# Editing a nanobody against a *Streptobacillus felis* toxin domain

The starting design is a 118-residue nanobody set against a Bacterial toxin 50 domain-containing protein from *Streptobacillus felis*. All structures here are predicted, and each outcome comes from comparing computed interfaces, not from measurement.

Target sequence: MRELSKKEVKIKYSKNEFNKLQKLDNKTKIRKIESVDSLESAKKFFLERVRPETINKMENGAITGVGYNGETYTIRDYSKMGDQPVTIDINGNGFSNNKIKFIKK

Starting nanobody: QVQLVESGGGLVQPGGSLRLSCVDSRSTISYSRLNWYRQAPGKERELVAALFVSGSTHYADSVKGRFTISRDNAKNTVYLQMRDLKPEDTAVYYCNLVDTENFRRSPWGQGTQVTVSS

Folding the sequences together gives this model.
């Protein structure tokens, strides 16, 4: 039985796709993604965009990976964030300290 | 440590089909990004297909429409169904995974050789 709704993910991520996300607090460089399970949403986002061989865990607990266009993704140490939203920072290849906040609905 | 074992390779004529298998001894594939790579002689290892935790897929342009990645969670197995094989598909094929718990990538296995020649 074939899955009829399976979608191909765009593995190369650009500023255009970032700019389609909803702004947070009217800030151009900070976007939000809302979901029931915001941590799971952040983990899925990260793993869909990074080259697996580049994944690195830093001493401060952050996890980094390099995307297929050369940009760097950093998921902050979510075990120490309390009630604050999980954040992914994006830098390089046209990104300059852009952020995605993953908001629990 | 996660150990993935590839199988199903072989010698096939152009236009033929093969199904590669990759067995995960730790039963973690349902919570992992799953990947097939290939490496031809003298070339870098390249991503061929990915199956994401969401169920979405990605394919290299050279294999779109011909290859299908899938999984069977009950058998802890990842598959790569290859159809309409071409000489340029000749390579050693590798699977690996990255789990969502700690973002660790599985070590490379021995791979399975696919040879497409007339």
């Amino acid at each position: 039985m074939r899955e009829l709704s399976k979608k191909e993910v765009k593995i190369k991520y650009s500023k255009n796709e970032f700019n389609k996300l909803q702004k947070l607090d009217n800030k151009t460089k900070i976007r939000k993604i809302e979901s029931v399970d915001s941590l799971e949403s952040a983990k899925k986002f990260f793993l869909e965009r990074v080259r697996p061989e580049t994944i690195n865990k830093m001493e401060n607990g952050a996890i980094t990976g390099v995307g297929y266009n050369g940009e760097t993704y950093t998921i902050r140490d979510y075990s120490k964030m309390g009630d604050q939203p999980v954040t992914i920072d994006i830098n390089g290849n046209g990104f300059s300290n852009n952020k995605i906040k993953f908001i629990k609905k | 440590q996660v150990q993935l074992v590839e199988s199903g390779g072989g010698l096939v004529q152009p236009g033929g089909s093969l199904r590669l298998s990759c067995v995960d001894s730790r039963s973690t594939i349902s919570y992992s990004r799953l990947n097939w790579y290939r490496q031809a002689p003298g070339k870098e290892r390249e991503l061929v297909a990915a199956l994401f935790v969401s169920g979405s897929t990605h394919y290299a342009d050279s294999v779109k429409g011909r290859f299908t990645i899938s999984r069977d969670n009950a058998k802890n197995t990842v598959y790569l169904q290859m159809r309409d094989l071409k000489p340029e598909d000749t390579a050693v094929y590798y699977c690996n995974l990255v789990d969502t718990e700690n973002f660790r990538r599985s070590p490379w296995g021995q791979g399975t050789q696919v040879t497409v020649s007339s």

Numbering is sequential along each chain, with no antibody scheme. In the binder's CDR2, Thr57 pairs backbone to backbone with target Lys7 and Val9, while Phe52 rests on target Val9, Leu47 and Glu48. From CDR1, Arg33 hydrogen-bonds to target Tyr68 and the backbone of target Leu47 and Val50. CDR3 lays Phe103 on a largely hydrophobic patch of target Lys43, Phe46, Leu47 and Ile63.

Each mutant is built on, and compared with, the best design so far, which I call the template.

## Mutant 1

Carrying phenylalanine 52 to asparagine, threonine 57 to tyrosine and aspartate 99 to arginine, the modelled complex appears less stable than the template. Binder Asn52 hydrogen-bonds to the backbone of target Glu48 but leaves target Val9 and Leu47, and binder Tyr57 lacks the old backbone pairing. Either loss could be responsible.

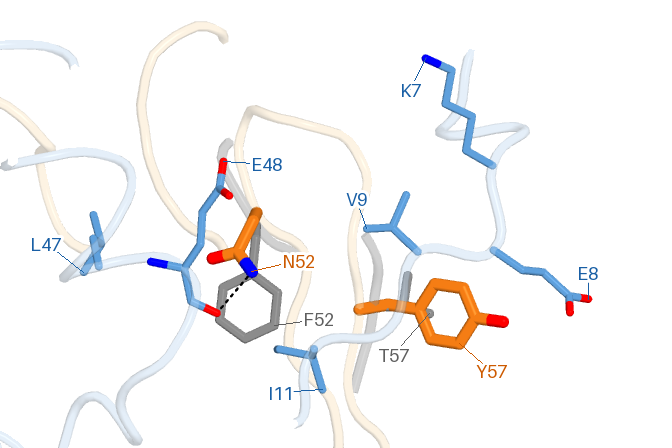
Threonine 57 to tyrosine and phenylalanine 52 to asparagine, with the old binder laid onto the new pose: old side chains gray, new ones orange, and target residues, including Lys7, Val9 and Glu48, blue. The close-ups each come from a single predicted structure, whose polar contacts are dashed; only those that persist from model to model count as bonds in the text.

## Mutant 2

For valine 53 to asparagine, threonine 57 to tyrosine and tyrosine 59 to lysine, the prediction is weakened binding. This time binder Tyr57 keeps the backbone pairing, so tyrosine need not break it. The cost may lie in binder Asn53 leaving target Lys44, or in lost hydrogen bonds to target Glu48 and Lys43.

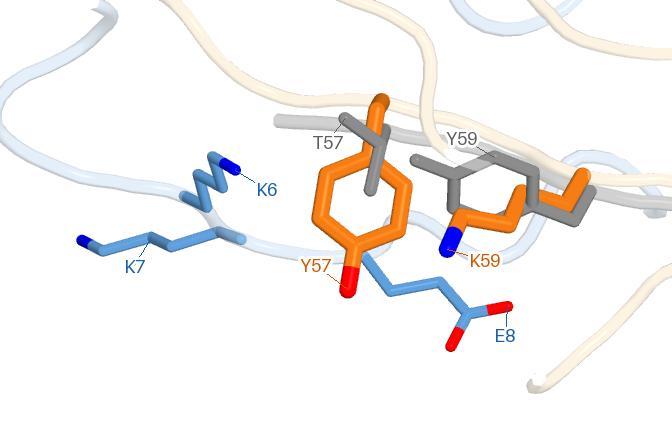
Threonine 57 to tyrosine and tyrosine 59 to lysine, beside target Lys6, Lys7 and Glu8.

## Mutant 3

Once arginine 33 to asparagine and arginine 104 to glutamine are introduced, the nanobody is predicted to bind more tightly, and both edits enter the template. Surprisingly, binder Asn33 gives up the arginine's hydrogen bonds, and position 104 makes no lasting contact either way. Elsewhere, binder Tyr37 now bonds to target Glu53 and binder Val98 reaches target Ile55. Shedding positive charge may suit this lysine-rich target, but the contacts do not clearly explain the gain.

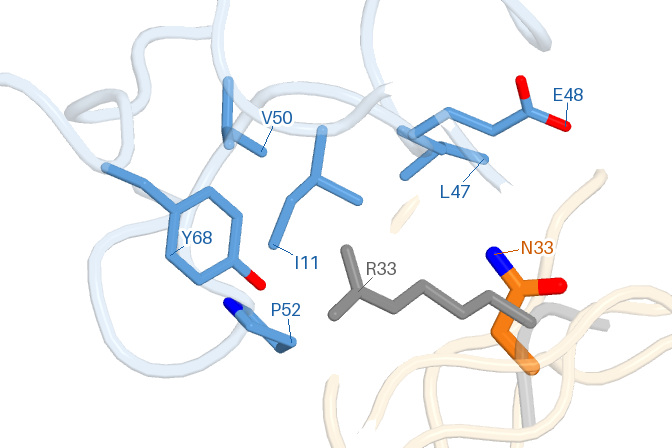
Arginine 33 to asparagine, with target Leu47, Val50, Pro52 and Tyr68.

## Mutant 4

With tyrosine 31 to lysine, serine 32 to tyrosine and asparagine 33 to arginine, the binder is expected to grip far worse. It can no longer be placed reliably, so there are no new contacts to read. The starting design accommodates Arg33, which makes me suspect its neighbours or the combination, perhaps through a reshaped CDR1.

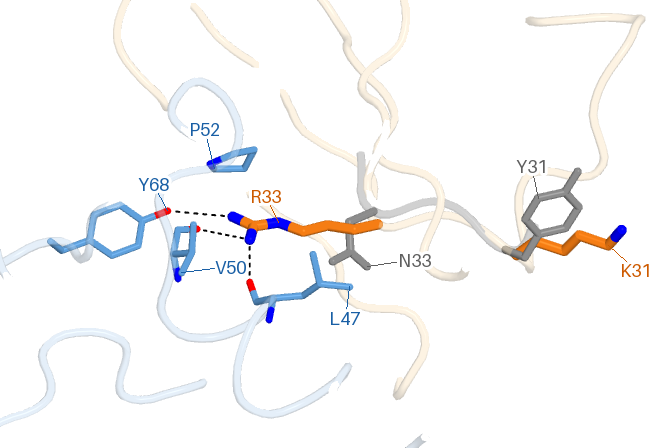
Asparagine 33 to arginine and tyrosine 31 to lysine, with target Leu47, Pro52 and Tyr68.

## Mutant 5

Carrying asparagine 35 to glutamate and valine 98 to phenylalanine, the predicted complex appears far less stable, and its geometry is uncertain. In the template, binder Asn35 lies against target Pro52 and binder Val98 against target Ile55. A charge and a bulky ring may fit these nonpolar contacts poorly.

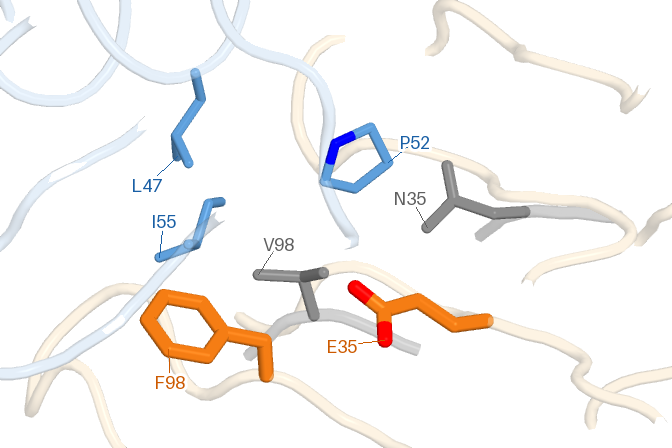
Valine 98 to phenylalanine and asparagine 35 to glutamate, with target Leu47, Pro52 and Ile55.

## Mutant 6

For asparagine 35 to leucine, serine 54 to lysine and phenylalanine 103 to lysine, computed binding is greatly weakened. No trustworthy arrangement emerges. The template's Phe103 sits among target Phe46, Leu47, Ile63 and Ile75, where burying a lysine should be costly, though the other edits may contribute.

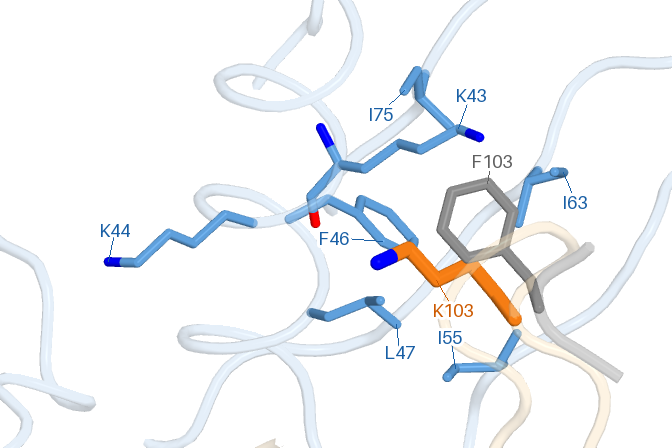
Phenylalanine 103 to lysine, laid onto the template's pose, with target Phe46, Leu47, Ile63 and Ile75.

## Mutant 7

Once threonine 57 to glutamate, glutamate 101 to histidine and phenylalanine 103 to threonine are introduced, predicted binding becomes much weaker. Binder Glu57 still pairs with the target backbone, but the small Thr103 no longer reaches target Phe46, Ile63 or Ile75. Binder His101 also lacks the glutamate's salt bridge to target Lys43, so the damage probably lies in CDR3.

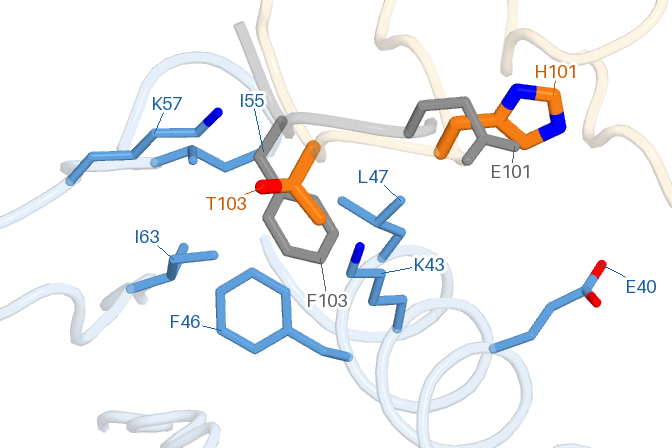
Phenylalanine 103 to threonine and glutamate 101 to histidine, with target Lys43, Phe46 and Ile63.

## Mutant 8

With phenylalanine 52 to leucine and serine 54 to alanine, the modelled binder grips far worse and finds no dependable position. The template's Phe52 covers target Val9 and Glu48, while its Ser54 only grazes that glutamate. Hydrophobicity alone may be insufficient at position 52, although the serine's role cannot be separated out.

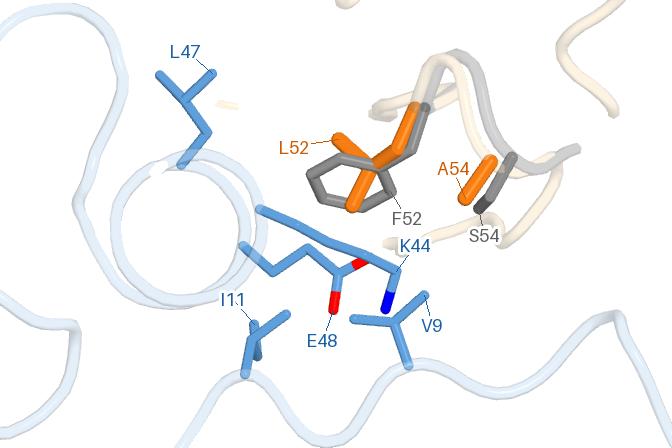
Phenylalanine 52 to leucine and serine 54 to alanine, laid onto the template's pose, with target Val9 and Glu48.

## Mutant 9

Carrying asparagine 35 to valine and serine 56 to alanine, the computed complex appears less stable. Binder Val35 still meets target Pro52, and binder Ala56 settles against target Val9, which the serine only brushes. Neither looks harmful locally; the clue may be that binder Val98 loses target Ile55.

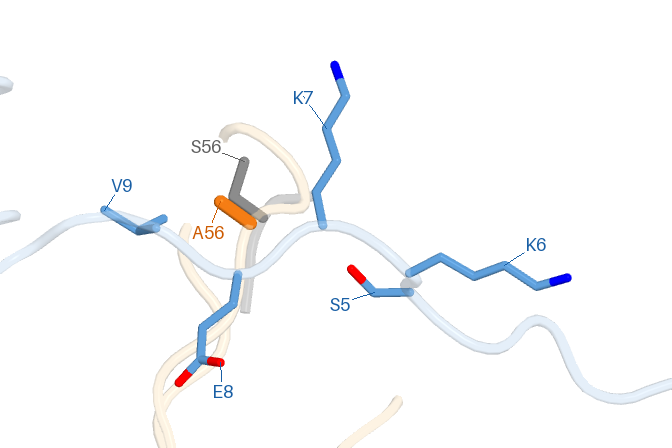
Serine 56 to alanine, beside target Lys6, Lys7 and Val9.

## Mutant 10

For valine 53 to leucine, threonine 57 to valine and phenylalanine 103 to leucine, the prediction is improved binding, and all three are carried forward. Binder Leu103 keeps the ring's partners, so that patch does not seem to need an aromatic. Binder Val57 adds packing against target Lys6 and Glu8 and regains the backbone bond to target Val9, a plausible source of the gain. Binder Leu53 has no persistent contact.

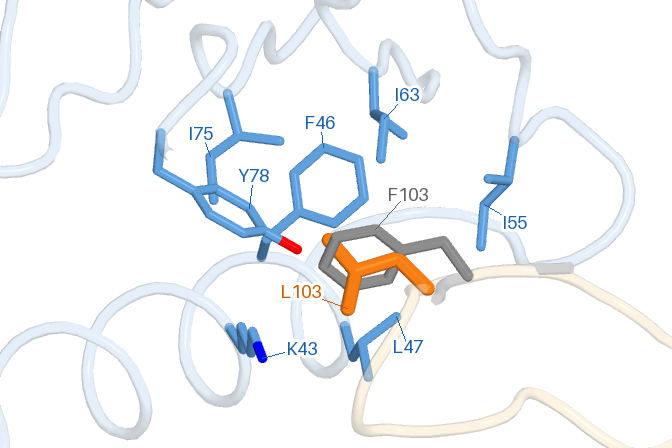
Phenylalanine 103 to leucine, among target Phe46, Leu47, Ile63 and Ile75.

## Mutant 11

Once leucine 51 to glutamate, valine 57 to tryptophan and histidine 58 to serine are introduced, predicted binding is neither tighter nor weaker, so the template stays. Binder Glu51 gains a salt bridge to target Arg2, while Ser58 largely lets go of target Ile11; these may cancel. Binder Trp57 preserves the backbone pairing despite its bulk.

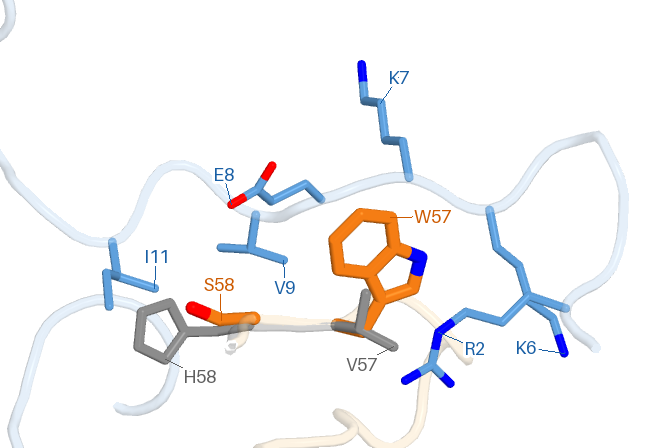
Valine 57 to tryptophan and histidine 58 to serine, with target Lys7, Glu8, Val9 and Ile11.

## Mutant 12

With phenylalanine 52 to isoleucine, serine 56 to threonine and leucine 103 to tyrosine, the binder is predicted to grip far worse. Its placement is too uncertain to interpret. Judging from the template, Tyr103 might push a hydroxyl into the hydrophobic patch, and the CDR2 edits might disturb packing against target Val9.

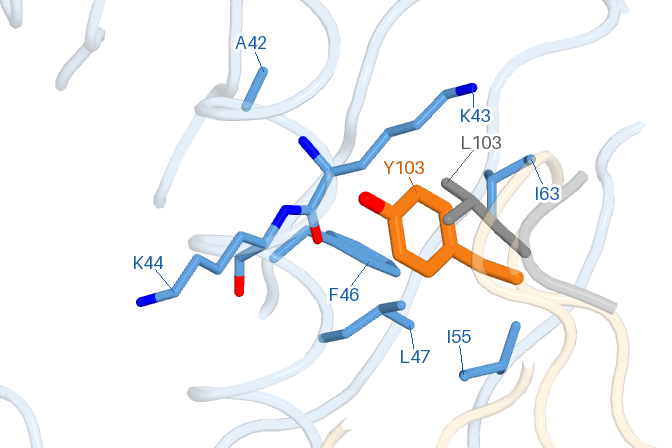
Leucine 103 to tyrosine, laid onto the template's pose, with target Phe46, Leu47 and Ile63.

## Mutant 13

Carrying histidine 58 to valine, threonine 100 to serine and glutamate 101 to arginine, the modelled complex appears less stable. Binder Val58 retains target Ile11, but the smaller Ser100 only skims target Leu47, and binder Arg101 forfeits the salt bridge to target Lys43. A looser hold on this helix seems the likely cause.

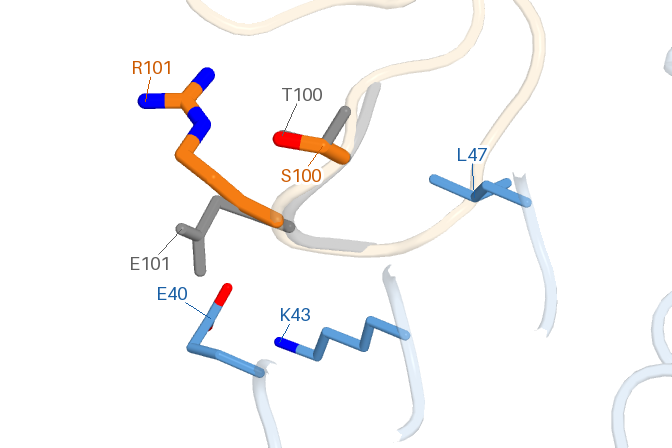
Glutamate 101 to arginine and threonine 100 to serine, with target Glu40, Lys43 and Leu47.

## Mutant 14

For phenylalanine 52 to lysine, histidine 58 to tyrosine and threonine 100 to isoleucine, computed binding improves, making this the template. Binder Lys52 leaves target Val9, lies along target Ile11 and Glu48, and hydrogen-bonds to target Tyr68 and the backbone of target Leu47 and Val50. These are the starting Arg33's partners, and carbonyls at a helix end are a natural home for a positive charge.

Binder Tyr58 trades target Ile11 for packing against target Tyr68 and a bond to target Arg51. Binder Ile100 extends beyond target Leu47 to Lys43 and Lys44. Any of the three edits may contribute.

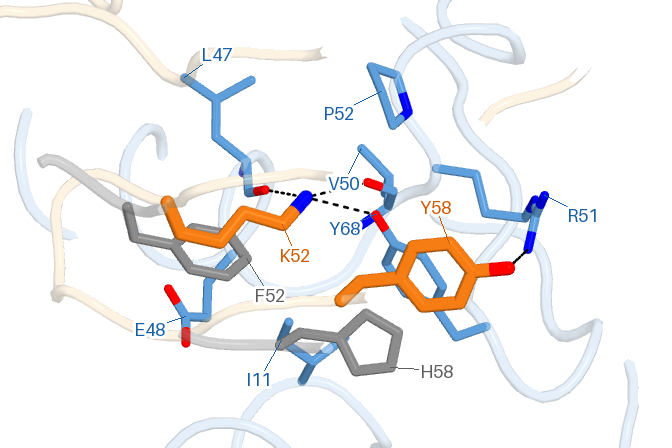
Phenylalanine 52 to lysine and histidine 58 to tyrosine, with target Leu47, Val50, Arg51 and Tyr68.

## Mutant 15

Once lysine 52 to phenylalanine, tyrosine 58 to phenylalanine and arginine 105 to asparagine are introduced, the nanobody is expected to bind much more weakly. Both rings touch target Ile11, but neither can supply the hydrogen bonds of the residue it replaces. Binder Asn105 keeps the bond to target Pro52's backbone while leaving target Glu53. I suspect the lost CDR2 bonds most.

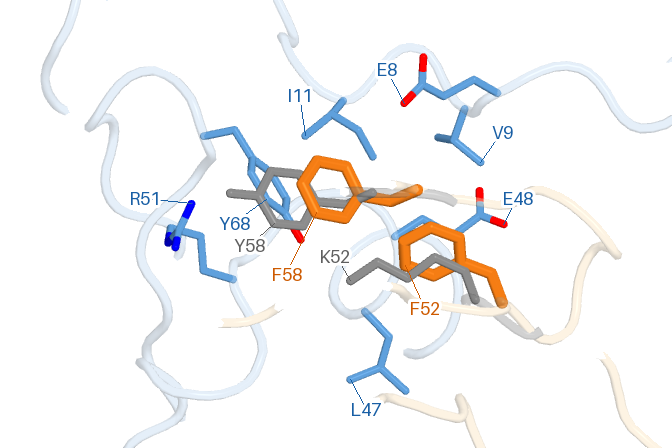
Lysine 52 to phenylalanine and tyrosine 58 to phenylalanine, with target Ile11, Arg51 and Tyr68.

## Mutant 16

With valine 57 to leucine, aspartate 99 to serine and leucine 103 to isoleucine, the modelled binder grips about the same, and the template is kept. Binder positions 57 and 99 are marginal contacts before and after. Binder Ile103 exchanges target Ile75 for Phe46 and Ile55, suggesting that the patch accepts different hydrophobic shapes.

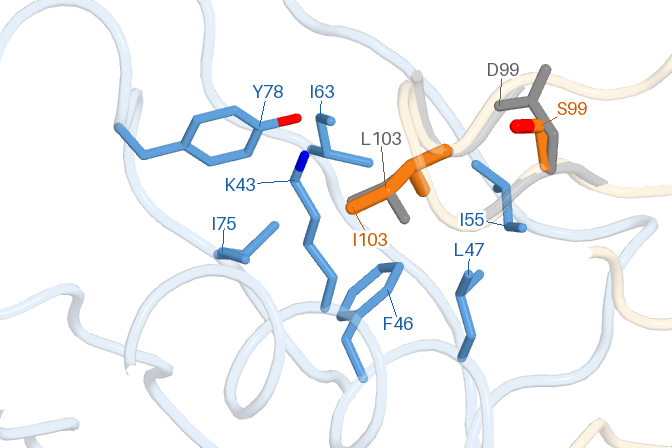
Leucine 103 to isoleucine and aspartate 99 to serine, with target Phe46, Leu47, Ile55 and Ile75.

## Mutant 17

Carrying tyrosine 31 to isoleucine, glutamate 101 to arginine and arginine 105 to glutamine, the predicted complex appears as stable as the template, which stays. Binder Arg101 and Gln105 preserve the hydrogen bonds to target Lys43 and Pro52 respectively, and binder position 31 remains uninvolved. This template's Glu101 has no salt bridge to lose, which may be why arginine is tolerated here.

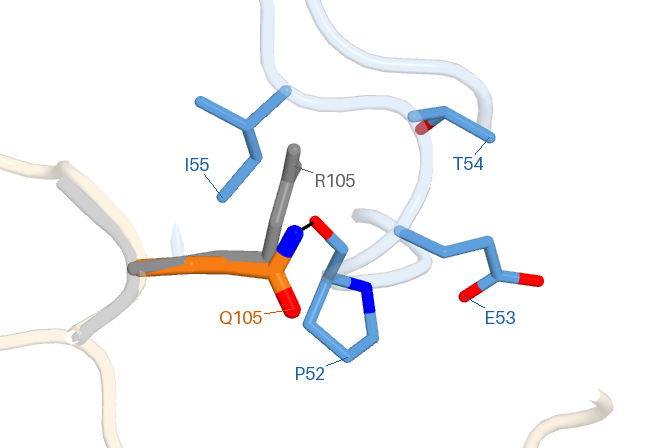
Arginine 105 to glutamine, beside target Pro52 and Glu53.

## Mutant 18

For glycine 55 to glutamine, valine 57 to isoleucine and arginine 105 to phenylalanine, the prediction is sharply weakened binding. Binder Phe105 rests against target Pro52 and Glu53 but cannot donate the arginine's hydrogen bond. The CDR2 edits hardly alter contacts, though replacing glycine could strain that turn.

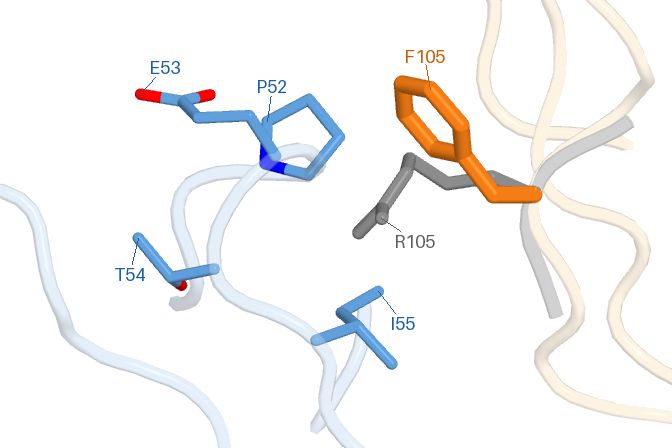
Arginine 105 to phenylalanine, beside target Pro52 and Glu53.

## Mutant 19

Once asparagine 33 to leucine and lysine 52 to phenylalanine are introduced, predicted binding becomes weaker. Both new side chains lean on target Leu47, but the hydrogen bonds to target Leu47, Val50 and Tyr68 disappear. As in mutant 15, nonpolar packing seems a poor substitute for this polar network.

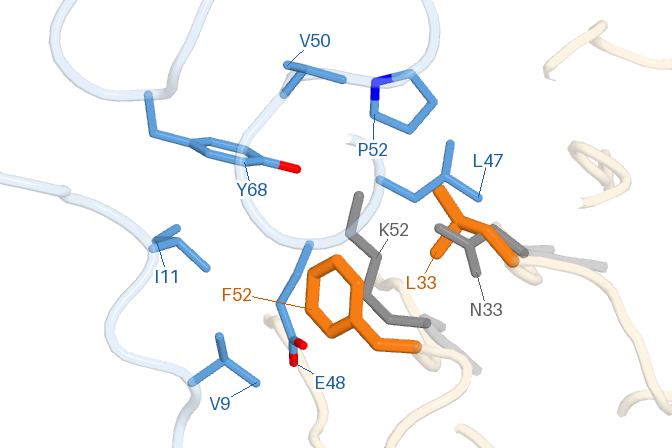
Lysine 52 to phenylalanine and asparagine 33 to leucine, with target Leu47, Val50 and Tyr68.

## The final design and what the target wants

The best design is mutant 14: QVQLVESGGGLVQPGGSLRLSCVDSRSTISYSNLNWYRQAPGKERELVAALKLSGSVYYADSVKGRFTISRDNAKNTVYLQMRDLKPEDTAVYYCNLVDIENLQRSPWGQGTQVTVSS

It combines the edits of mutants 3, 10 and 14, has a confidently modelled interface, and is predicted to bind far better than the start.

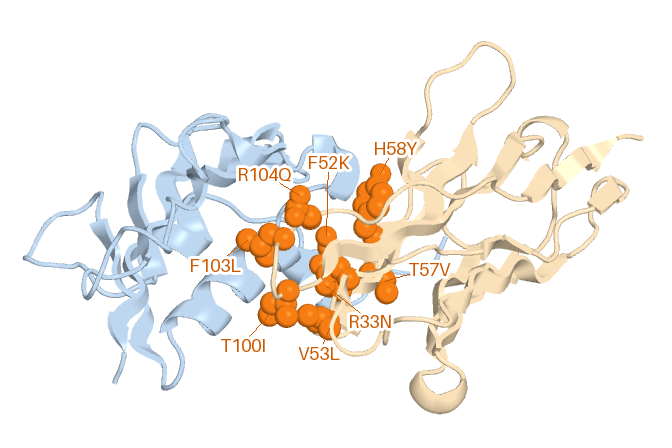
The final complex, with the target pale blue, the binder pale orange and side chains that differ from the start as orange spheres.

Because the edits come in groups, preferences at single positions are inferences. In CDR3, the predictions favor hydrophobic cover: leucine, isoleucine or phenylalanine at binder position 103 against target Leu47 and Ile63, supported by binder Val98 and Ile100.

Around the end of the target helix bearing Leu47, they favor well-placed hydrogen bonds. Binder Lys52 and Asn33 address its backbone, Tyr58 reaches target Arg51, and binder Ser54 and Ser56 meet target Glu48. At binder position 105, a donor such as arginine or glutamine suits the backbone of target Pro52. Binder position 57 is more permissive.

The predictions argue against lysine, threonine or tyrosine at binder position 103, against replacing binder Asn35, and against trading the binder's hydrogen-bonding side chains at 33, 52, 58 or 105 for purely nonpolar ones.